Biochemist: The target is a DHHA1 domain-containing protein from Nitrososphaerota: MEENSPTMLNSCGRINKSGVGIAICMGDRNVMLQEGEKILSEYRSMIREYMNVLSNERWRTNNMENCVMVNAQGLVPETMTGTISSLIAGSPKNSGKIVILRTDGSEGTIKFSSRKSASCKNSINLSQLMRGGAEQFDGIGGGHEAAAGAKITKDKLDGFLDYLESNVTKMPDRDSNQ

The starting design is a 65-residue minibinder: MTIEEAIENALEEVIAKNSSGIFKIPIEKIEDDLFDVGLYFEKDGYTVLANVIDDNLEIIIAKKQ

Predicted complex (target, then binder):
């Protein structure tokens, strides 16, 4: 029934599969060679479905001058937010922008992923943005200058969204009319 | 090890075996910030997917072919 459950307990003695679970217990460099094509095919299929729904349900996307905000709640699993946001940031129509995507996380949380497009000129550090916001809203955050995320509780969502929008539209003073 | 080193080691193994593979590395062995990892790219004729799942950095590599 749930043979491929993430809760396979990570016990090598309890996993009787094509060797993947067994390999993860065999040492510090726990590597297992096997056919990854089927798993990647499943990922490609899931990604295609998510991108199609995001494209069709236009209410999920808020296009701003410097940023694309994407609401993927109820669609994209938490573990895929980084992958999907990277793909959106790679689209030519989003060139120059920061992509920020959110979805439902575990235990009443919202997971955020942010990515700079390849031609993004905004000097904002996404790691500092996400860690700073997470600290302010009692969540966790991290990542790198061009790729970072955060996880916050649902009751902090509106505040965190205001924080993000303020910081990504608040260009350096040299760029702002403020 | 860094995420980049983990991926390069996995890719070298896949290339050497002319195969595809799934690699699971406990996150305590990775010396990078693993928050919001989510890599999906192509290199040297292979597709690479990397994510953090259940306390592991999981790297999946298969021939693009």

How does it sit?

Structural biologist: Its strands lie across target helices bearing Ile39, Leu40, Tyr43 and Thr83. A binder loop carrying Asp33, Phe35 and Asp36 meets a glycine-rich stretch of the target flanked by Lys111, Arg115 and Arg131. The structures and every shift in binding are computed, with no measurement to confirm them.

Biochemist: With that as the template, what does D36Y do in the loop?

Structural biologist: It comes out behind in the prediction. Asp36 forms salt bridges with the target's Lys111 and Arg115 and a hydrogen bond with Ser113. The variant cannot be placed reliably, probably because a bulky, neutral ring cannot satisfy that charged site.

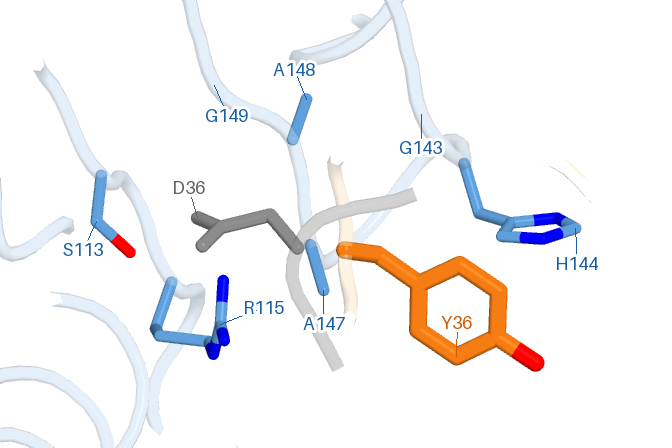
D36Y near the target's Ser113 and Arg115, with the old side chain gray, the new one orange and target residues blue. In every panel, a dashed line is a polar contact in that particular model; the description keeps to bonds found in a majority of the models.

Biochemist: And F35W/I60V, in the loop and fourth strand?

Structural biologist: A predicted loss. Phe35 rests on the target's Ile140, Gly141, Gly142, Gly149 and Ala150; tryptophan keeps these and adds Lys111. Val60 retains isoleucine's contact with the target's Leu40 and adds Gly36. The binder shifts, but the contacts don't explain the loss, and neither replacement can be singled out.

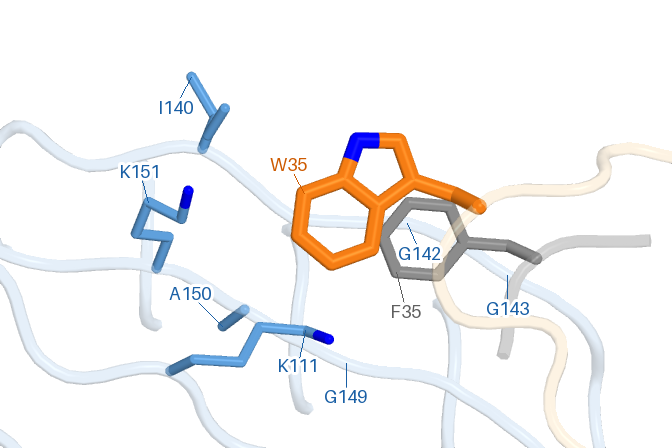
F35W with the target's Lys111, Ile140, Gly142 and Gly149.

Biochemist: What about D33L?

Structural biologist: That variant falls behind in the prediction, with its placement uncertain. Asp33, in the loop, pairs with the target's Arg131 and hydrogen-bonds to the backbone of Gly143. Leucine is similar in size, but its side chain can do neither, which likely explains the loss.

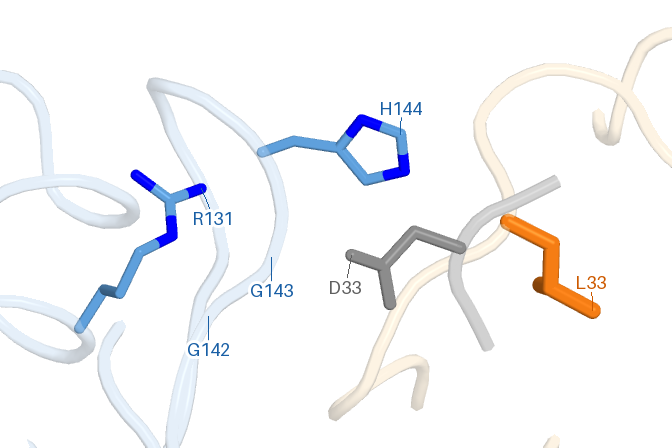
D33L beside the target's Arg131, Gly143 and His144.

Biochemist: N51A, on the third strand?

Structural biologist: The prediction is essentially level, so the template stays. Asn51 hydrogen-bonds to the backbone of the target's Thr79, while alanine makes no lasting contact and the binder moves. That bond seems dispensable here.

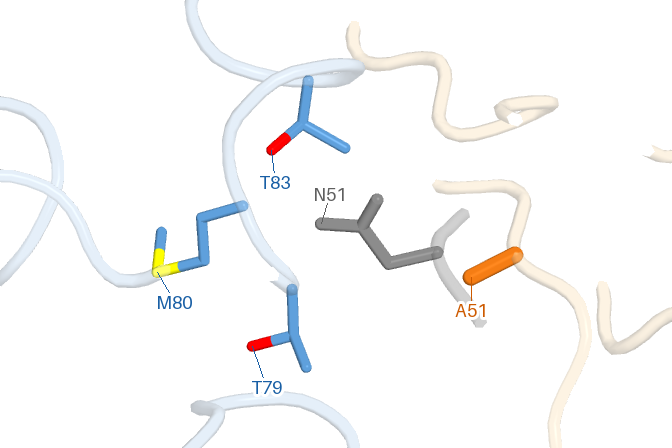
N51A near the target's Thr79, Met80 and Thr83.

Biochemist: How does D33K/L49E fare?

Structural biologist: It is a large predicted loss, with no dependable binding arrangement. Lysine would put a positive charge by the target's Arg131. On the third strand, Leu49 lies against the target's Leu40 and Tyr43, a greasy surface ill suited to glutamate. Either or both could be responsible.

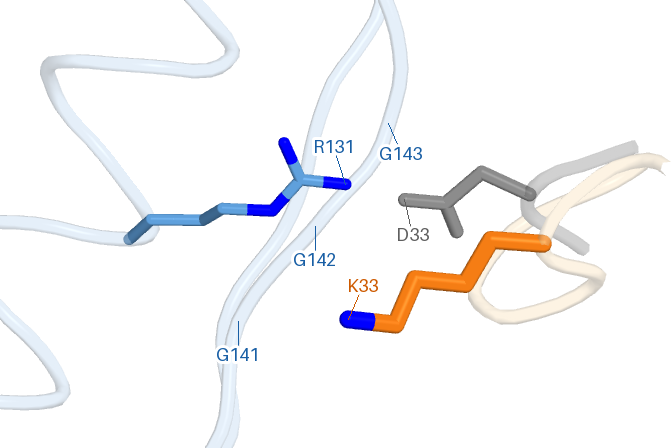
D33K, laid onto the earlier design's pose, by the target's Arg131 and Gly143.

Biochemist: Y40Q, on the second strand?

Structural biologist: Behind in the prediction. Tyr40 hydrogen-bonds to the target's Arg44 and covers Ile47 and Thr83. Glutamine contacts only Leu87, and the shifted binder brings its Lys17 near the target's like-charged Arg29. The ring's broad surface is probably missed.

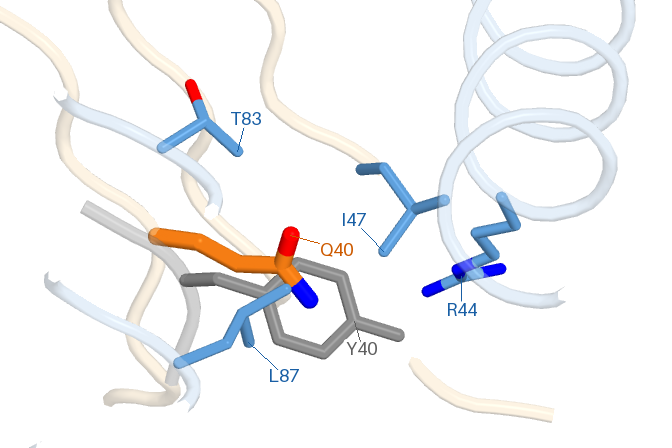
Y40Q among the target's Arg44, Ile47, Thr83 and Leu87.

Biochemist: What happens with I22E/D33L?

Structural biologist: It comes out far behind in the prediction, and where it sits is unclear. Ile22, on the first strand, leans on the target's Ile39 in the template. Leu33 again cannot pair with the target's Arg131. The loss exceeds that of D33L alone, but this doesn't establish what Glu22 does by itself.

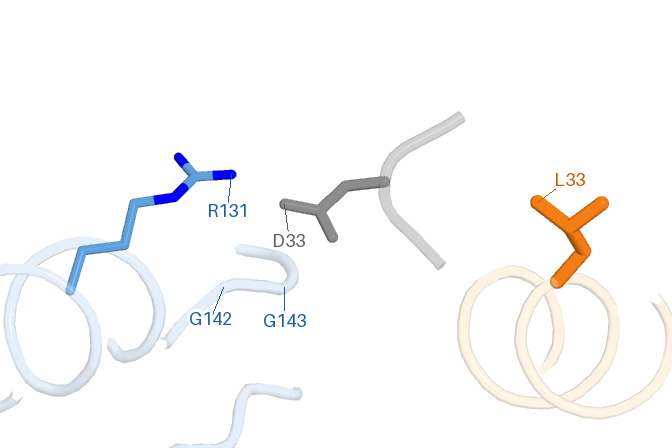
D33L, laid onto the earlier design's pose, with the target's Arg131, Gly142 and Gly143.

Biochemist: And F35G?

Structural biologist: This gives a predicted loss and no trustworthy placement. The target's glycines leave backbone exposed for a flat ring to lie on. Glycine at binder position 35 removes that cover and may also loosen the loop.

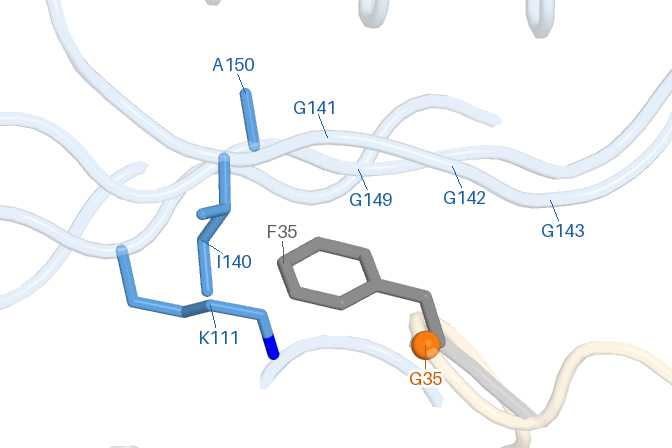
F35G by the target's Ile140, Gly141, Gly142 and Gly149.

Biochemist: What does I60Q do?

Structural biologist: It ends up behind in the prediction. Glutamine still reaches the target's Leu40, but the binder shifts and its Thr47 loses contact with that leucine. A polar amide is plausibly a poorer partner there than isoleucine.

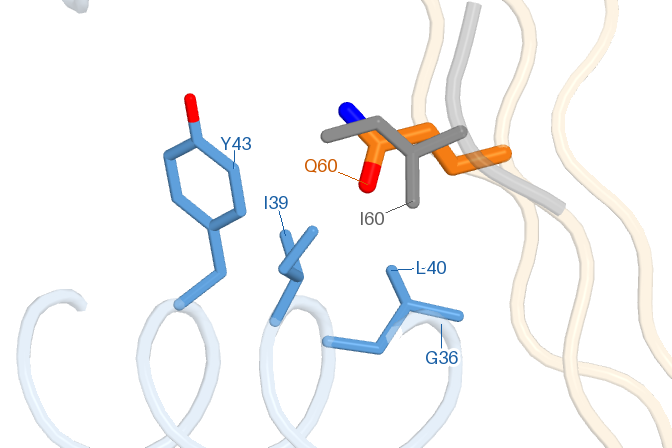
I60Q facing the target's Ile39, Leu40 and Tyr43.

Biochemist: K29R, in a loop?

Structural biologist: No appreciable predicted change, and the template is retained. The binder repositions, but neither lysine nor arginine touches the target consistently, and the charge is the same.

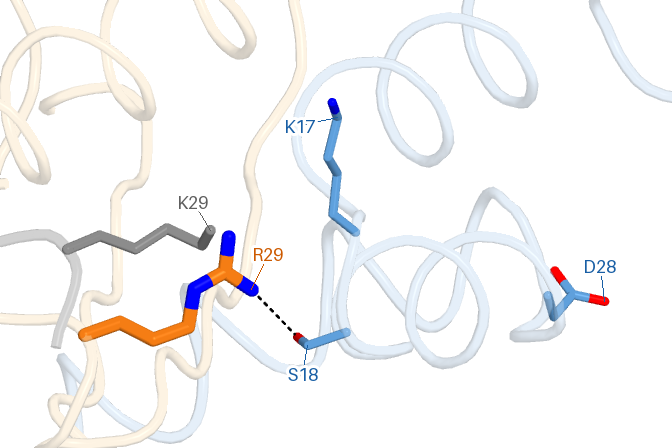
K29R with the target's Lys17, Ser18 and Asp28.

Biochemist: What about I22E alone?

Structural biologist: It comes out ahead in the prediction and becomes the template. Where isoleucine rested on the target's Ile39, glutamate only grazes Gly36 and Ile39. Meanwhile, the backbone of the binder's Tyr40 gains a hydrogen bond to the target's Ser86. That may contribute, though the local contacts offer no clear reason. Its effect evidently depends on context, given the result with D33L.

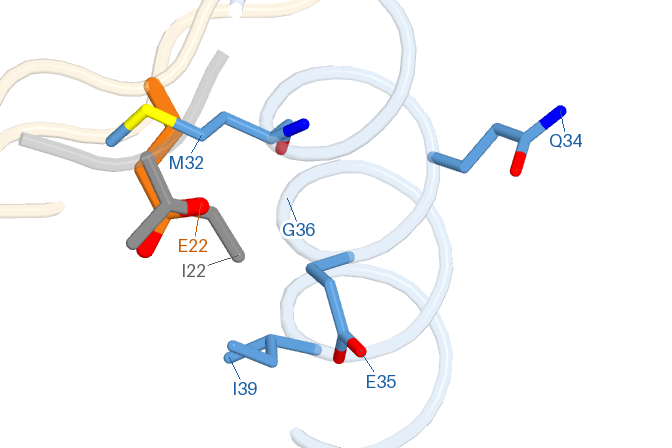
I22E near the target's Glu35, Gly36 and Ile39.

Biochemist: On that template, A62G in the fourth strand?

Structural biologist: A predicted gain, so Gly62 joins Glu22 in the template. Both alanine and glycine merely brush the target's Leu40. However, the binder shifts: its Lys63 backbone now hydrogen-bonds to the target's Arg44, and its Gln65 settles against that arginine. Glycine's small size or flexibility may let the chain's end approach.

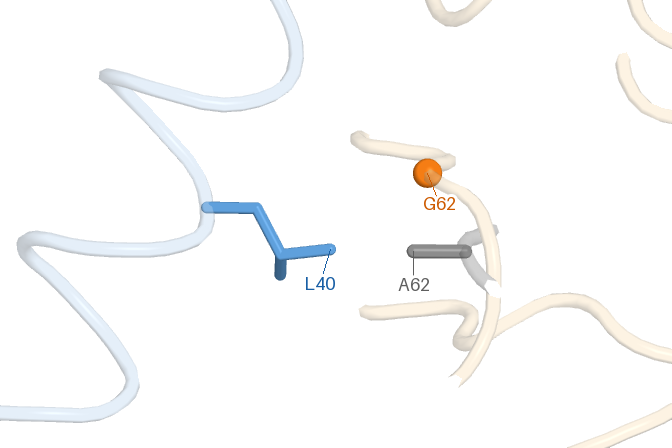
A62G beside the target's Leu40.

Biochemist: How about D36E/K64F?

Structural biologist: That is a large predicted loss. Glu36 keeps the salt bridges to the target's Lys111 and Arg115 but lacks the template's hydrogen bonds involving the Arg115 contact through its own backbone and the backbone of the target's Gly149. Near the binder's end, Lys64 skimmed the target's Arg44, whereas phenylalanine lies on Glu37.

As the binder shifts, its Tyr40 trades the target's Ser86 for Arg44, its Asp32 loses the target's His144, and its Phe35 leaves the target's Lys111. The longer acid may displace the loop, but Phe64 could equally be responsible.

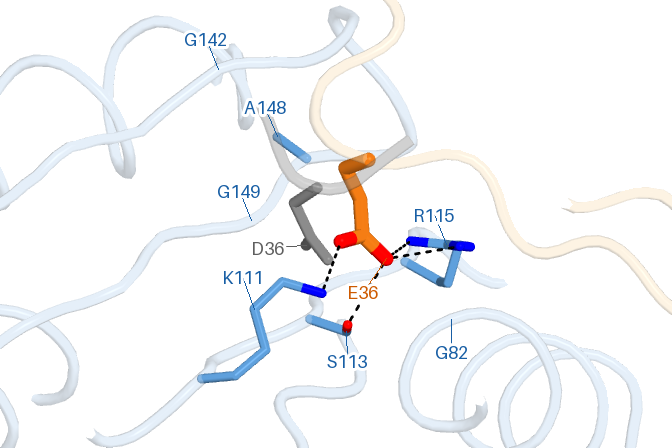
D36E among the target's Lys111, Ser113, Arg115 and Gly149.

Biochemist: And Y40L?

Structural biologist: It falls far behind in the prediction. Leucine keeps the target's Thr83 and Leu87 but loses Ile47 and the hydrogen bond to Ser86. The binder moves, gaining contacts such as its Asn51 with the target's Thr83, while its Asp36 loses the bond to the target's Gly149. Glutamine also missed Ile47, suggesting that tyrosine's reach matters beyond simple hydrophobicity.

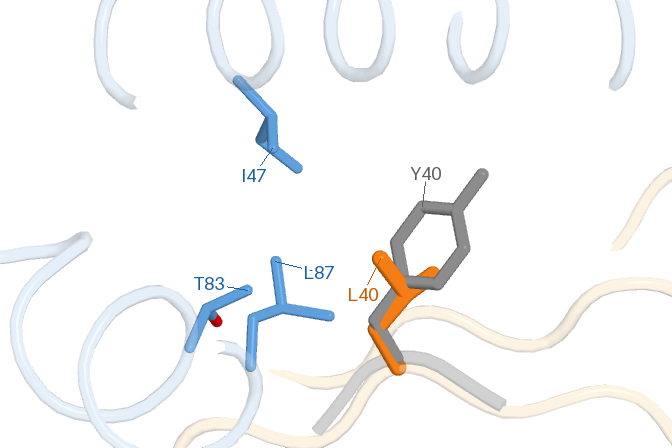
Y40L, with the old binder laid onto the new pose, by the target's Ile47, Thr83 and Leu87.

Biochemist: What does L39M/E58Q give?

Structural biologist: A predicted gain, and both replacements enter the template. On the second strand, leucine lightly touched the target's Thr83, Ser86 and Arg115; methionine is similarly peripheral, near Gly82, Thr83 and Ser86. On the fourth, Glu58 had no stable partner, but glutamine hydrogen-bonds to the target's Tyr43.

The target's His144 also bonds to the binder's Asp33 backbone instead of Asp32, while binder residues Asp33 and Thr47 lose their packing against the target's Gly143 and Leu40, respectively. The Tyr43 bond is a plausible contributor, but neither replacement is seen alone.

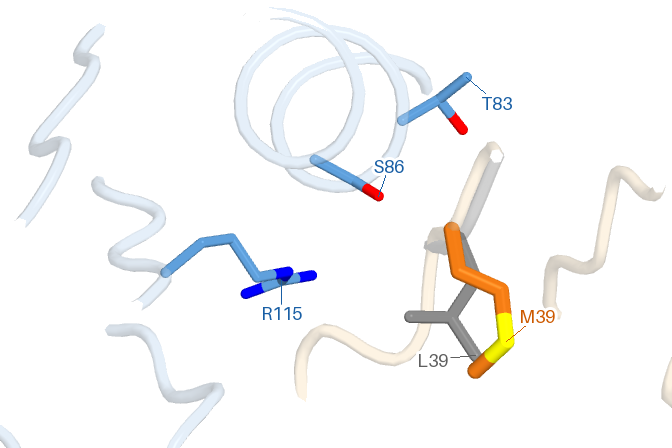
L39M near the target's Thr83, Ser86 and Arg115.

Biochemist: And N51Q?

Structural biologist: It comes out behind in the prediction. The longer amide leaves the backbone of the target's Thr79 and bonds to Tyr43. The binder's Gln58 loses its own bond to that tyrosine, although its Thr47 regains the target's Leu40. Since alanine was tolerated in the earlier template, competition for Tyr43 seems a likelier cause than losing Thr79.

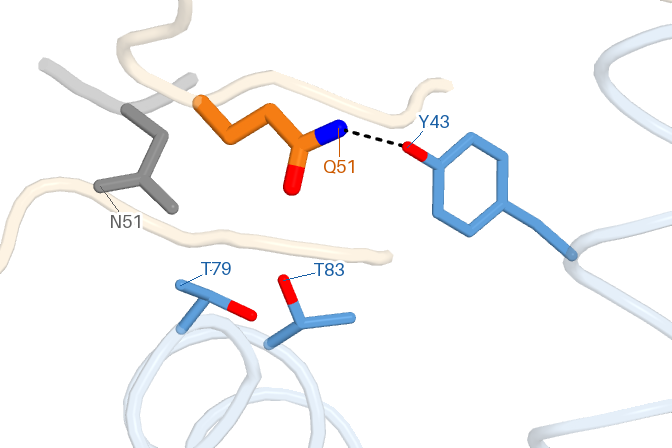
N51Q with the target's Tyr43, Thr79 and Thr83.

Biochemist: Which design is best overall?

Structural biologist: The template carrying I22E/L39M/E58Q/A62G, which comes out far ahead of the start in the prediction and has a confidently modelled interface: MTIEEAIENALEEVIAKNSSGEFKIPIEKIEDDLFDVGMYFEKDGYTVLANVIDDNLQIIIGKKQ

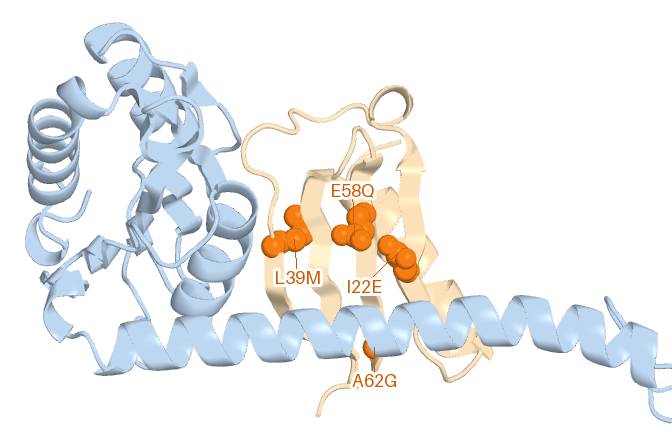
The final complex, with the target pale blue, the binder pale orange and side chains differing from the start as orange spheres.

Biochemist: So what does this target want from a binder?

Structural biologist: The predictions favor a loop with aspartate at binder position 33 for the target's Arg131, aspartate at 36 for its Lys111, Ser113 and Arg115, and phenylalanine at 35 over its glycine-rich surface. On the strands, they favor tyrosine at 40 spanning the target's Ile47, Thr83 and Leu87, and nonpolar side chains at 60 and probably 49 against the patch around its Tyr43.

At the edges, they favor glutamate at 22, glycine at 62, and methionine at 39 together with glutamine at 58, which bonds to the target's Tyr43. They argue against removing the loop's negative charges, giving up the rings at 35 or 40, putting glutamine at 60, or lengthening the amide at 51 so that it competes for that tyrosine.